Designing a minibinder against a MIP18 family-like protein

An arginine sits in a loop of this target, the lone positive charge in a site otherwise made of nonpolar, polar and acidic side chains. The target is a MIP18 family-like domain-containing protein from Chloroflexota, and the sequence used may be just one domain of it. The binder was a helical minibinder of 94 residues. All structures and effects on binding here are a prediction model's presumably reasonable guesses, not measurements.

Target sequence: MSLEATLREQILLRLVQVIDPETGVDVLRMQLVEDLEVDEATGTVSYRFRPSSPLCPLALSLATDIKHAIAGIPGVHQQHITVTNYVRAEDLTQIINQDEA

Starting binder: SRRRTRRRLERLIRQLESTDDVEEQLRILKRIQRVLSEAAREDPELYRAYRRLLRILYHIKRFMRRNRRNRRVRRLAKHMFIEHLEYFIERYLQ

In the starting model, the binder's third helix lay across the target's P21, E22 and the stretch from P57 to S61. Its fourth helix reached L55, P57 and L60, the loop holding Y86 and R88, and the helix bearing D91, L92 and I95. A script chose the substitutions, and each mutant was built on and compared with the current lead, initially the starting design. Substitutions always refer to the binder.

1. M80→H changed a methionine in the fourth helix that packed against the target's Y86 and R88. The mutant was predicted to impair binding severely and was dropped. It could not be placed reliably on the target, so its contacts are unknown. A rigid, polar ring may have been a poor stand-in for a nonpolar side chain here.

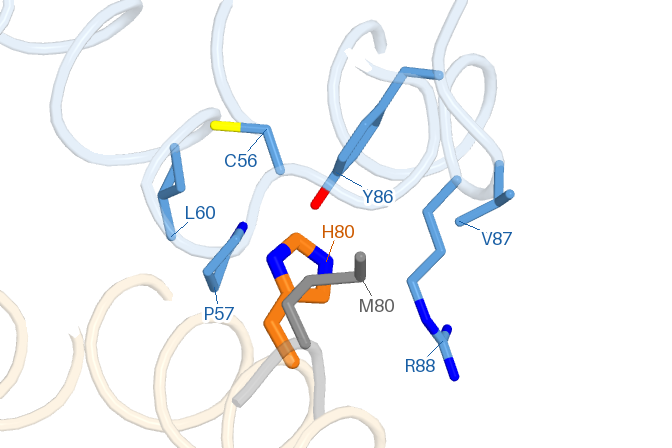
M80→H beside the target's P57, Y86 and R88, with the old side chain in gray, the new one in orange and target residues in blue. The close-ups each come from a single predicted structure, whose polar contacts are dashed; a bond that most other predictions lack is treated as absent in the text.

2. N70→D altered a loop residue that had no consistent contact with the target. This mutant scored about level with the current lead, which stayed in place. The aspartate only grazed the target's Q98, while binder L76 lost touch with target D91, and binder Y87 with target L55. The position was probably too peripheral for its charge to matter much.

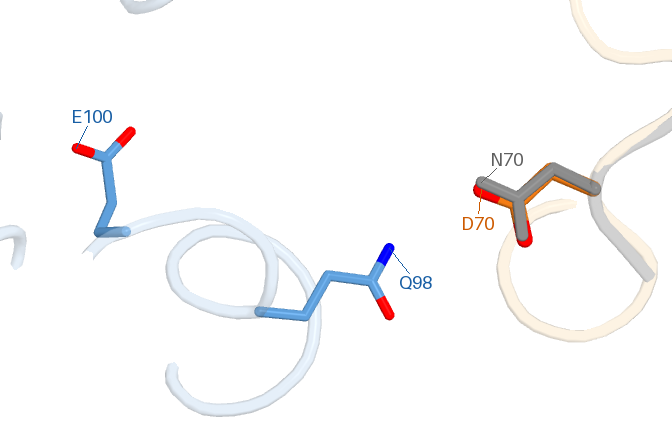
N70→D with the target's Q98 and E100.

3. R52→G removed an arginine in the third helix that formed a salt bridge with the target's E22. The substitution was computed to be unfavorable and was not kept. No dependable pose emerged. Glycine cannot pair with an acid and also tends to loosen helices, so either effect could have been responsible.

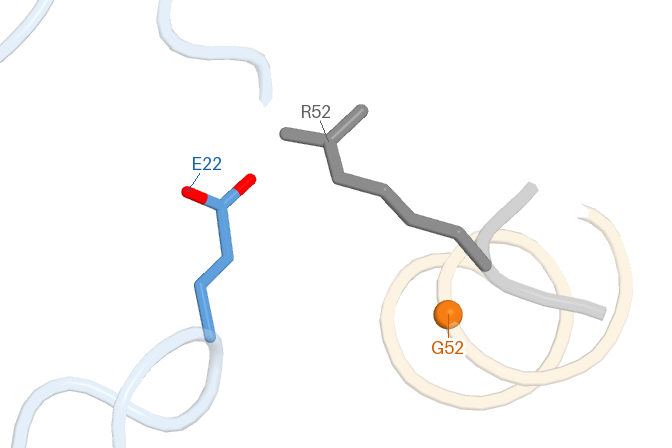
R52→G opposite the target's E22.

4. L76→Y and E83→H were made together in the fourth helix. The leucine had nestled among the target's L60, R88, D91, L92 and I95, and the glutamate had formed a salt bridge with R88. The double mutant was expected to be a weaker binder and was set aside. Its placement was uncertain. Tyrosine may have crowded the leucine's niche, and histidine gave up the negative charge facing R88, but the two effects could not be separated.

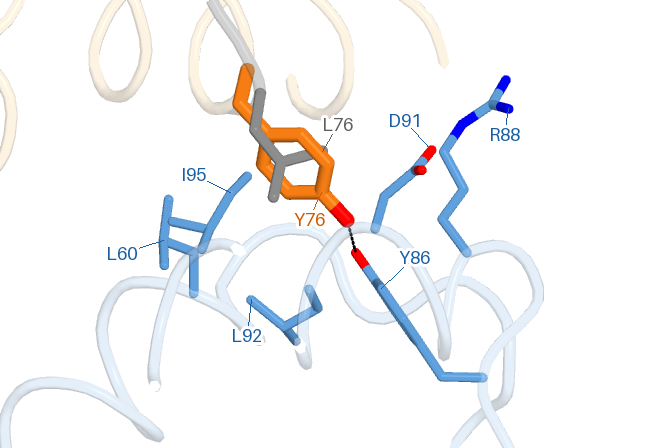
L76→Y among the target's L60, R88, D91, L92 and I95.

5. H59→D replaced a histidine in the third helix that rested on the target's P21 and L58. The change was predicted to destabilize the complex, and the current lead stood. The model found no convincing pose. A short, charged side chain would presumably cover those nonpolar residues less well than the histidine ring did.

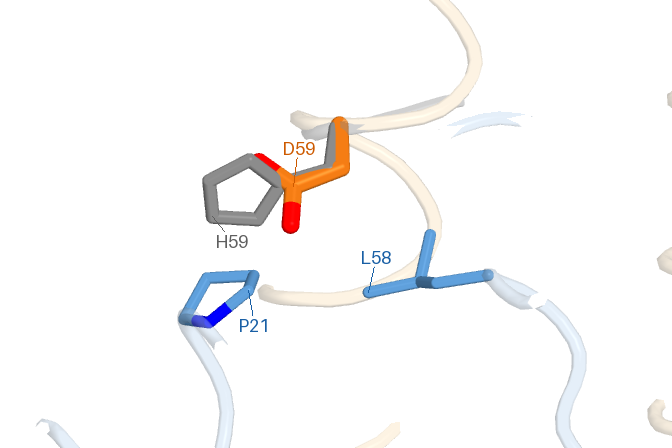
H59→D, laid onto the earlier design's pose, with the target's P21 and L58.

6. E83→D shortened the acidic side chain paired with the target's R88 by one methylene group. This mutant was predicted to improve binding greatly and became the current lead. The aspartate kept the salt bridge, and new packing appeared elsewhere: binder V73 against target I95, and binder M80 against target A59. The shorter acid may have let the fourth helix settle more closely while still satisfying the arginine.

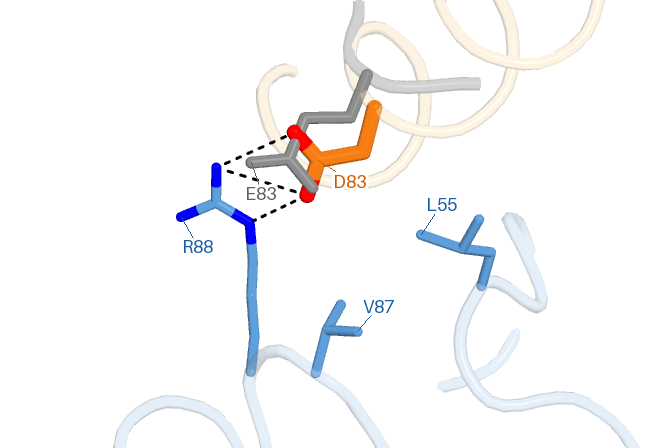
E83→D with the target's L55, V87 and R88.

7. V73→Y put a large aromatic residue in place of the valine that lay against the target's I95. It scored far below the current lead and was discarded. The tyrosine packed against the target's T64 and I95 and hydrogen-bonded to D99, while binder L76 picked up R88 and binder M80 picked up P57. However, binder I56, I60 and M80 lost their contacts with target E22, L58 and A59, respectively. The bulky ring seems to have shifted the binder, gaining local contacts at the expense of distant ones.

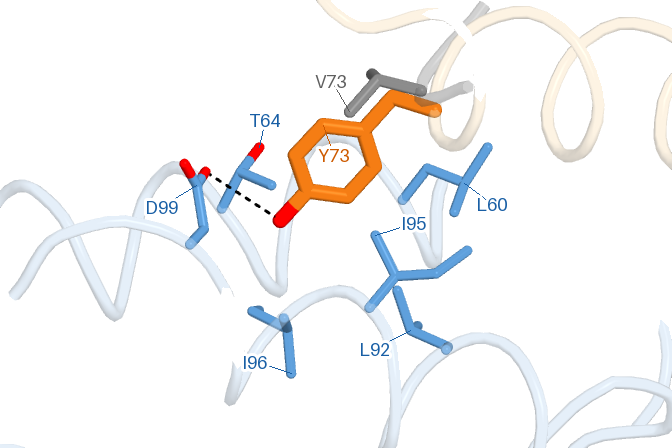
V73→Y with the target's T64, I95 and D99.

8. H59→Y and R72→M came as a pair. The histidine had packed against the target's P21 and L58, and the arginine, in the fourth helix, against I95. Together they were computed to be strongly unfavorable, and neither was kept. Tyrosine retained the histidine's partners, but methionine only brushed I95, and binder V73 lost its contact with that residue too. A looser hold on I95 is a plausible cause, though the tyrosine could also have contributed.

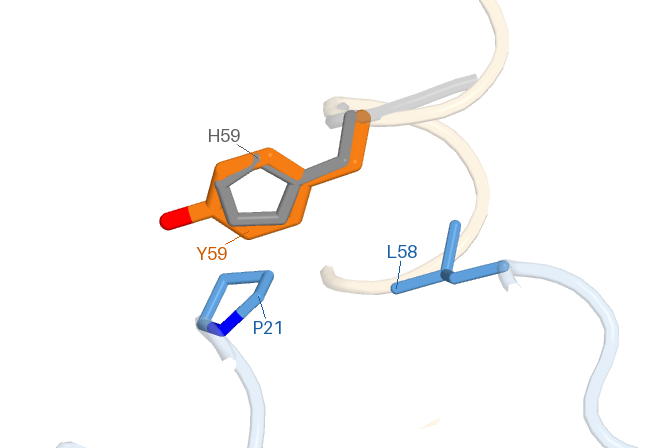
H59→Y against the target's P21 and L58.

9. A77→K lengthened a small residue of the fourth helix that made only slight contact with the target's L60. The mutant was expected to be a much weaker binder and went no further. It had no well-defined pose. Lysine may have brought a charge too close to the largely nonpolar surface around the target's P57, L58 and L60, which offers no acid to pair with.

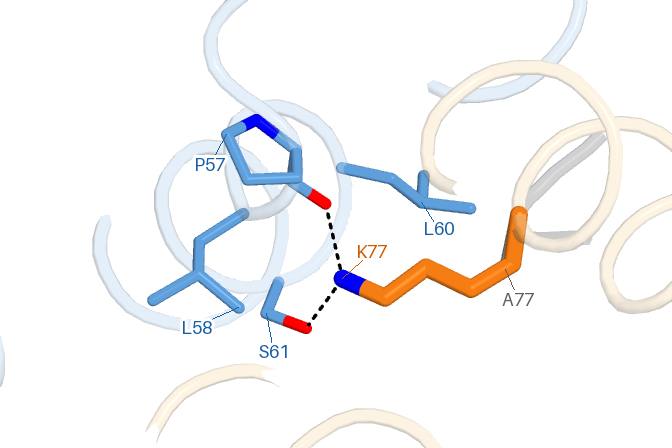
A77→K near the target's P57, L58, L60 and S61.

10. R72→Y exchanged the arginine lying against the target's I95 for an aromatic residue. A large predicted loss of stability in the complex left the current lead unchanged. The binder's position was unresolved, so contacts could not explain the result. Arginine may suit this spot because its stem can lie on I95 while its charged tip stays near the target's acidic helix, a combination that neither tyrosine nor methionine offers.

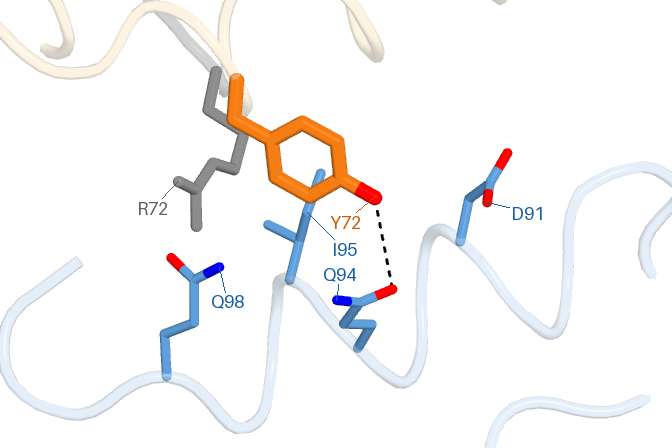
R72→Y with the target's D91, Q94, I95 and Q98.

11. I60→V trimmed a methyl group from a residue of the third helix that packed against the target's L58. The substitution was computed to be roughly neutral and was not adopted. Valine made only glancing contact with the target's P57 and L58, which suggests that close packing at this position contributed little.

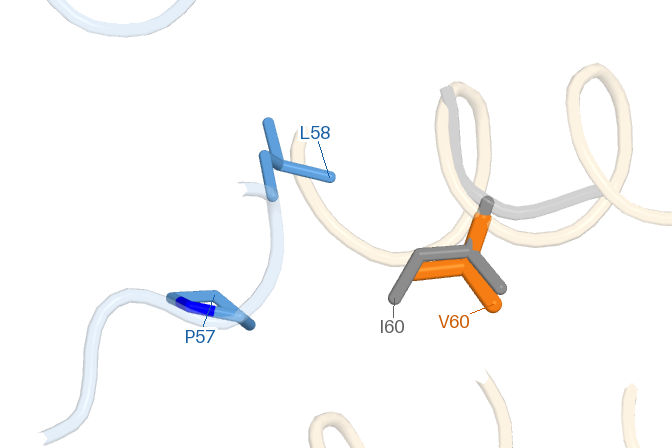
I60→V beside the target's P57 and L58.

12. A77→E placed an acid where alanine had lightly touched the target's L60. Binding was predicted to be badly impaired, so the alanine stayed. The glutamate skimmed the target's P57, L58, L60 and S61 without forming a salt bridge or hydrogen bond. As with lysine, the likely cost was partly burying a charge that had no partner.

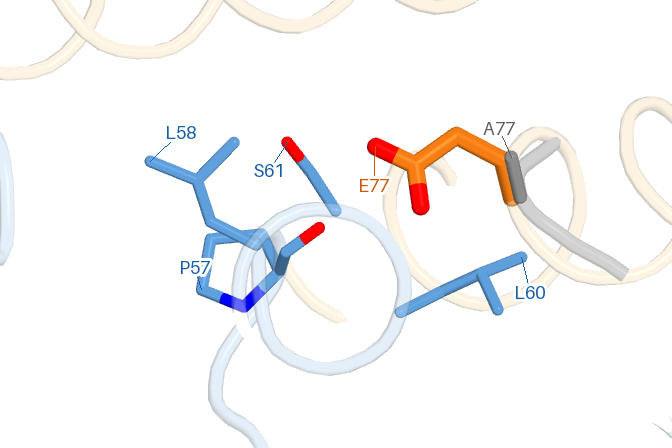
A77→E near the target's P57, L58, L60 and S61.

13. H59→L and F63→M changed two ring-bearing residues of the third helix. The histidine had covered the target's P21 and L58, and the phenylalanine had lain across L60, S61 and T64. This mutant scored well below the current lead, by a wide margin, and was abandoned. No trustworthy pose was obtained. Both replacements were nonpolar, so shape may have mattered more than greasiness, but neither can be blamed individually.

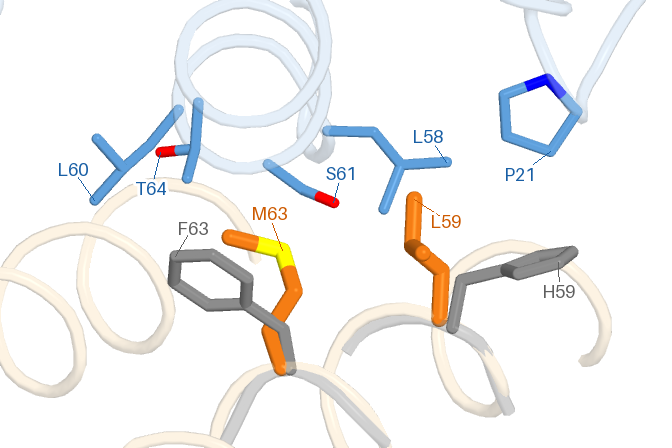
H59→L and F63→M, laid onto the earlier design's pose, with the target's P21, L58, L60, S61 and T64.

14. H79→L and M80→I altered neighbors in the fourth helix. The histidine had packed against the target's R88, and the methionine against A59, L60 and Y86. The pair was predicted to stabilize the complex, and this mutant took over as the current lead. Leucine stayed against R88, while isoleucine kept Y86 and traded A59 and L60 for P57. Leucine may have suited the arginine's hydrocarbon stem, and isoleucine preserved the nonpolar character that histidine had lacked at position 80. Which one supplied the gain is unknown.

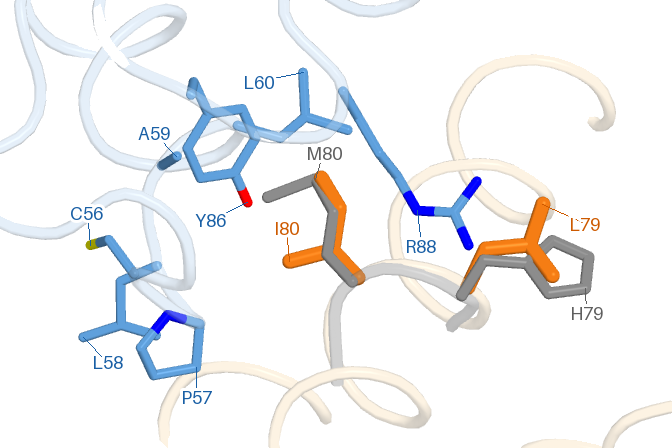
H79→L and M80→I with the target's P57, A59, L60, Y86 and R88.

15. L76→V shrank the leucine seated among the target's L60, D91, L92 and I95. The change was computed to be highly unfavorable, and the leucine was retained. The mutant lacked a reliable pose. Valine is shorter and less comfortable in a helix, and it probably could not fill the niche. Alongside the earlier double mutant carrying tyrosine here, this hinted at a narrow size preference.

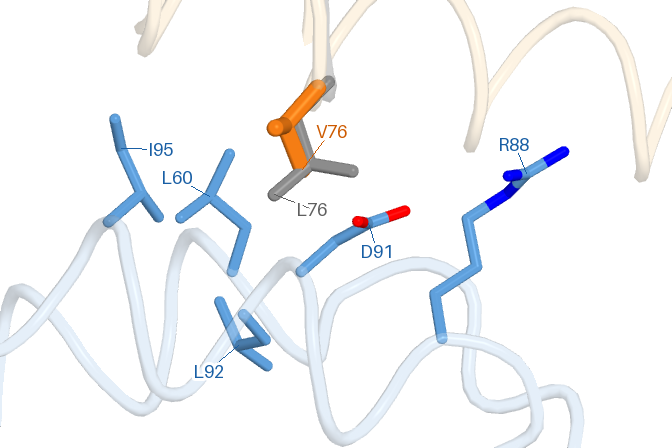
L76→V among the target's L60, R88, D91, L92 and I95.

16. A77→Q introduced an amide in place of the alanine at the edge of the target's L60. The mutant was expected to be a stronger binder and became the current lead. Glutamine hydrogen-bonded to the backbone of target P57, and binder H84 gained a hydrogen bond to the backbone of target L55. Glutamine is about the size of glutamate, but it is uncharged and can donate a hydrogen bond to a backbone carbonyl. That probably let it reach the loop without the penalty paid by glutamate or lysine.

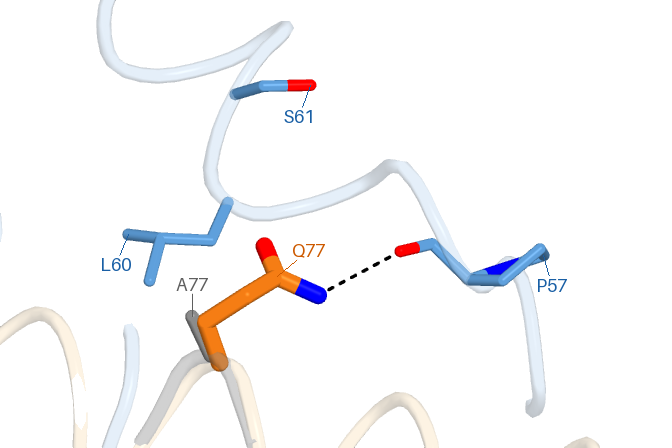
A77→Q with the target's P57, L60 and S61.

The best design overall was mutant 16, which carried A77→Q, H79→L, M80→I and E83→D, all in the fourth helix. It scored far above the starting design, and its interface was predicted with confidence.

Final binder: SRRRTRRRLERLIRQLESTDDVEEQLRILKRIQRVLSEAAREDPELYRAYRRLLRILYHIKRFMRRNRRNRRVRRLQKLIFIDHLEYFIERYLQ

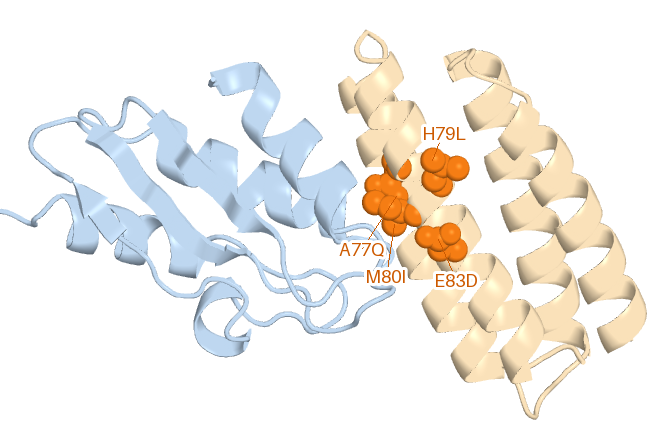
The whole final complex, with the target in pale blue, the binder in pale orange and the side chains that differ from the start as orange spheres.

For this target, the predictions favored a snug nonpolar core along the binder's fourth helix: leucine at 76 among the target's L60, L92 and I95, and a compact valine at 73 against I95. Leucine at 79 against R88 and isoleucine at 80 against P57 and Y86 were favored as a pair. Around that core, the preferred polar residues were a short aspartate at 83 for the target's R88, a neutral glutamine at 77 for the backbone of P57, and arginine at 72. The binder's H84 and Y87, never varied, held the target's L55.

On the third helix, the predictions favored keeping arginine at 52 opposite the target's E22 and histidine at 59 over P21. Phenylalanine at 63 covered the target's L60, S61 and T64, though it was never tested alone, and the binder's R66 paired with target D65 in the final model. Positions 60 and 70 tolerated the conservative changes tried. The predictions argued against either charge at 77, tyrosine at 72 or 73, a smaller side chain at 76, histidine at 80, aspartate at 59 and glycine at 52.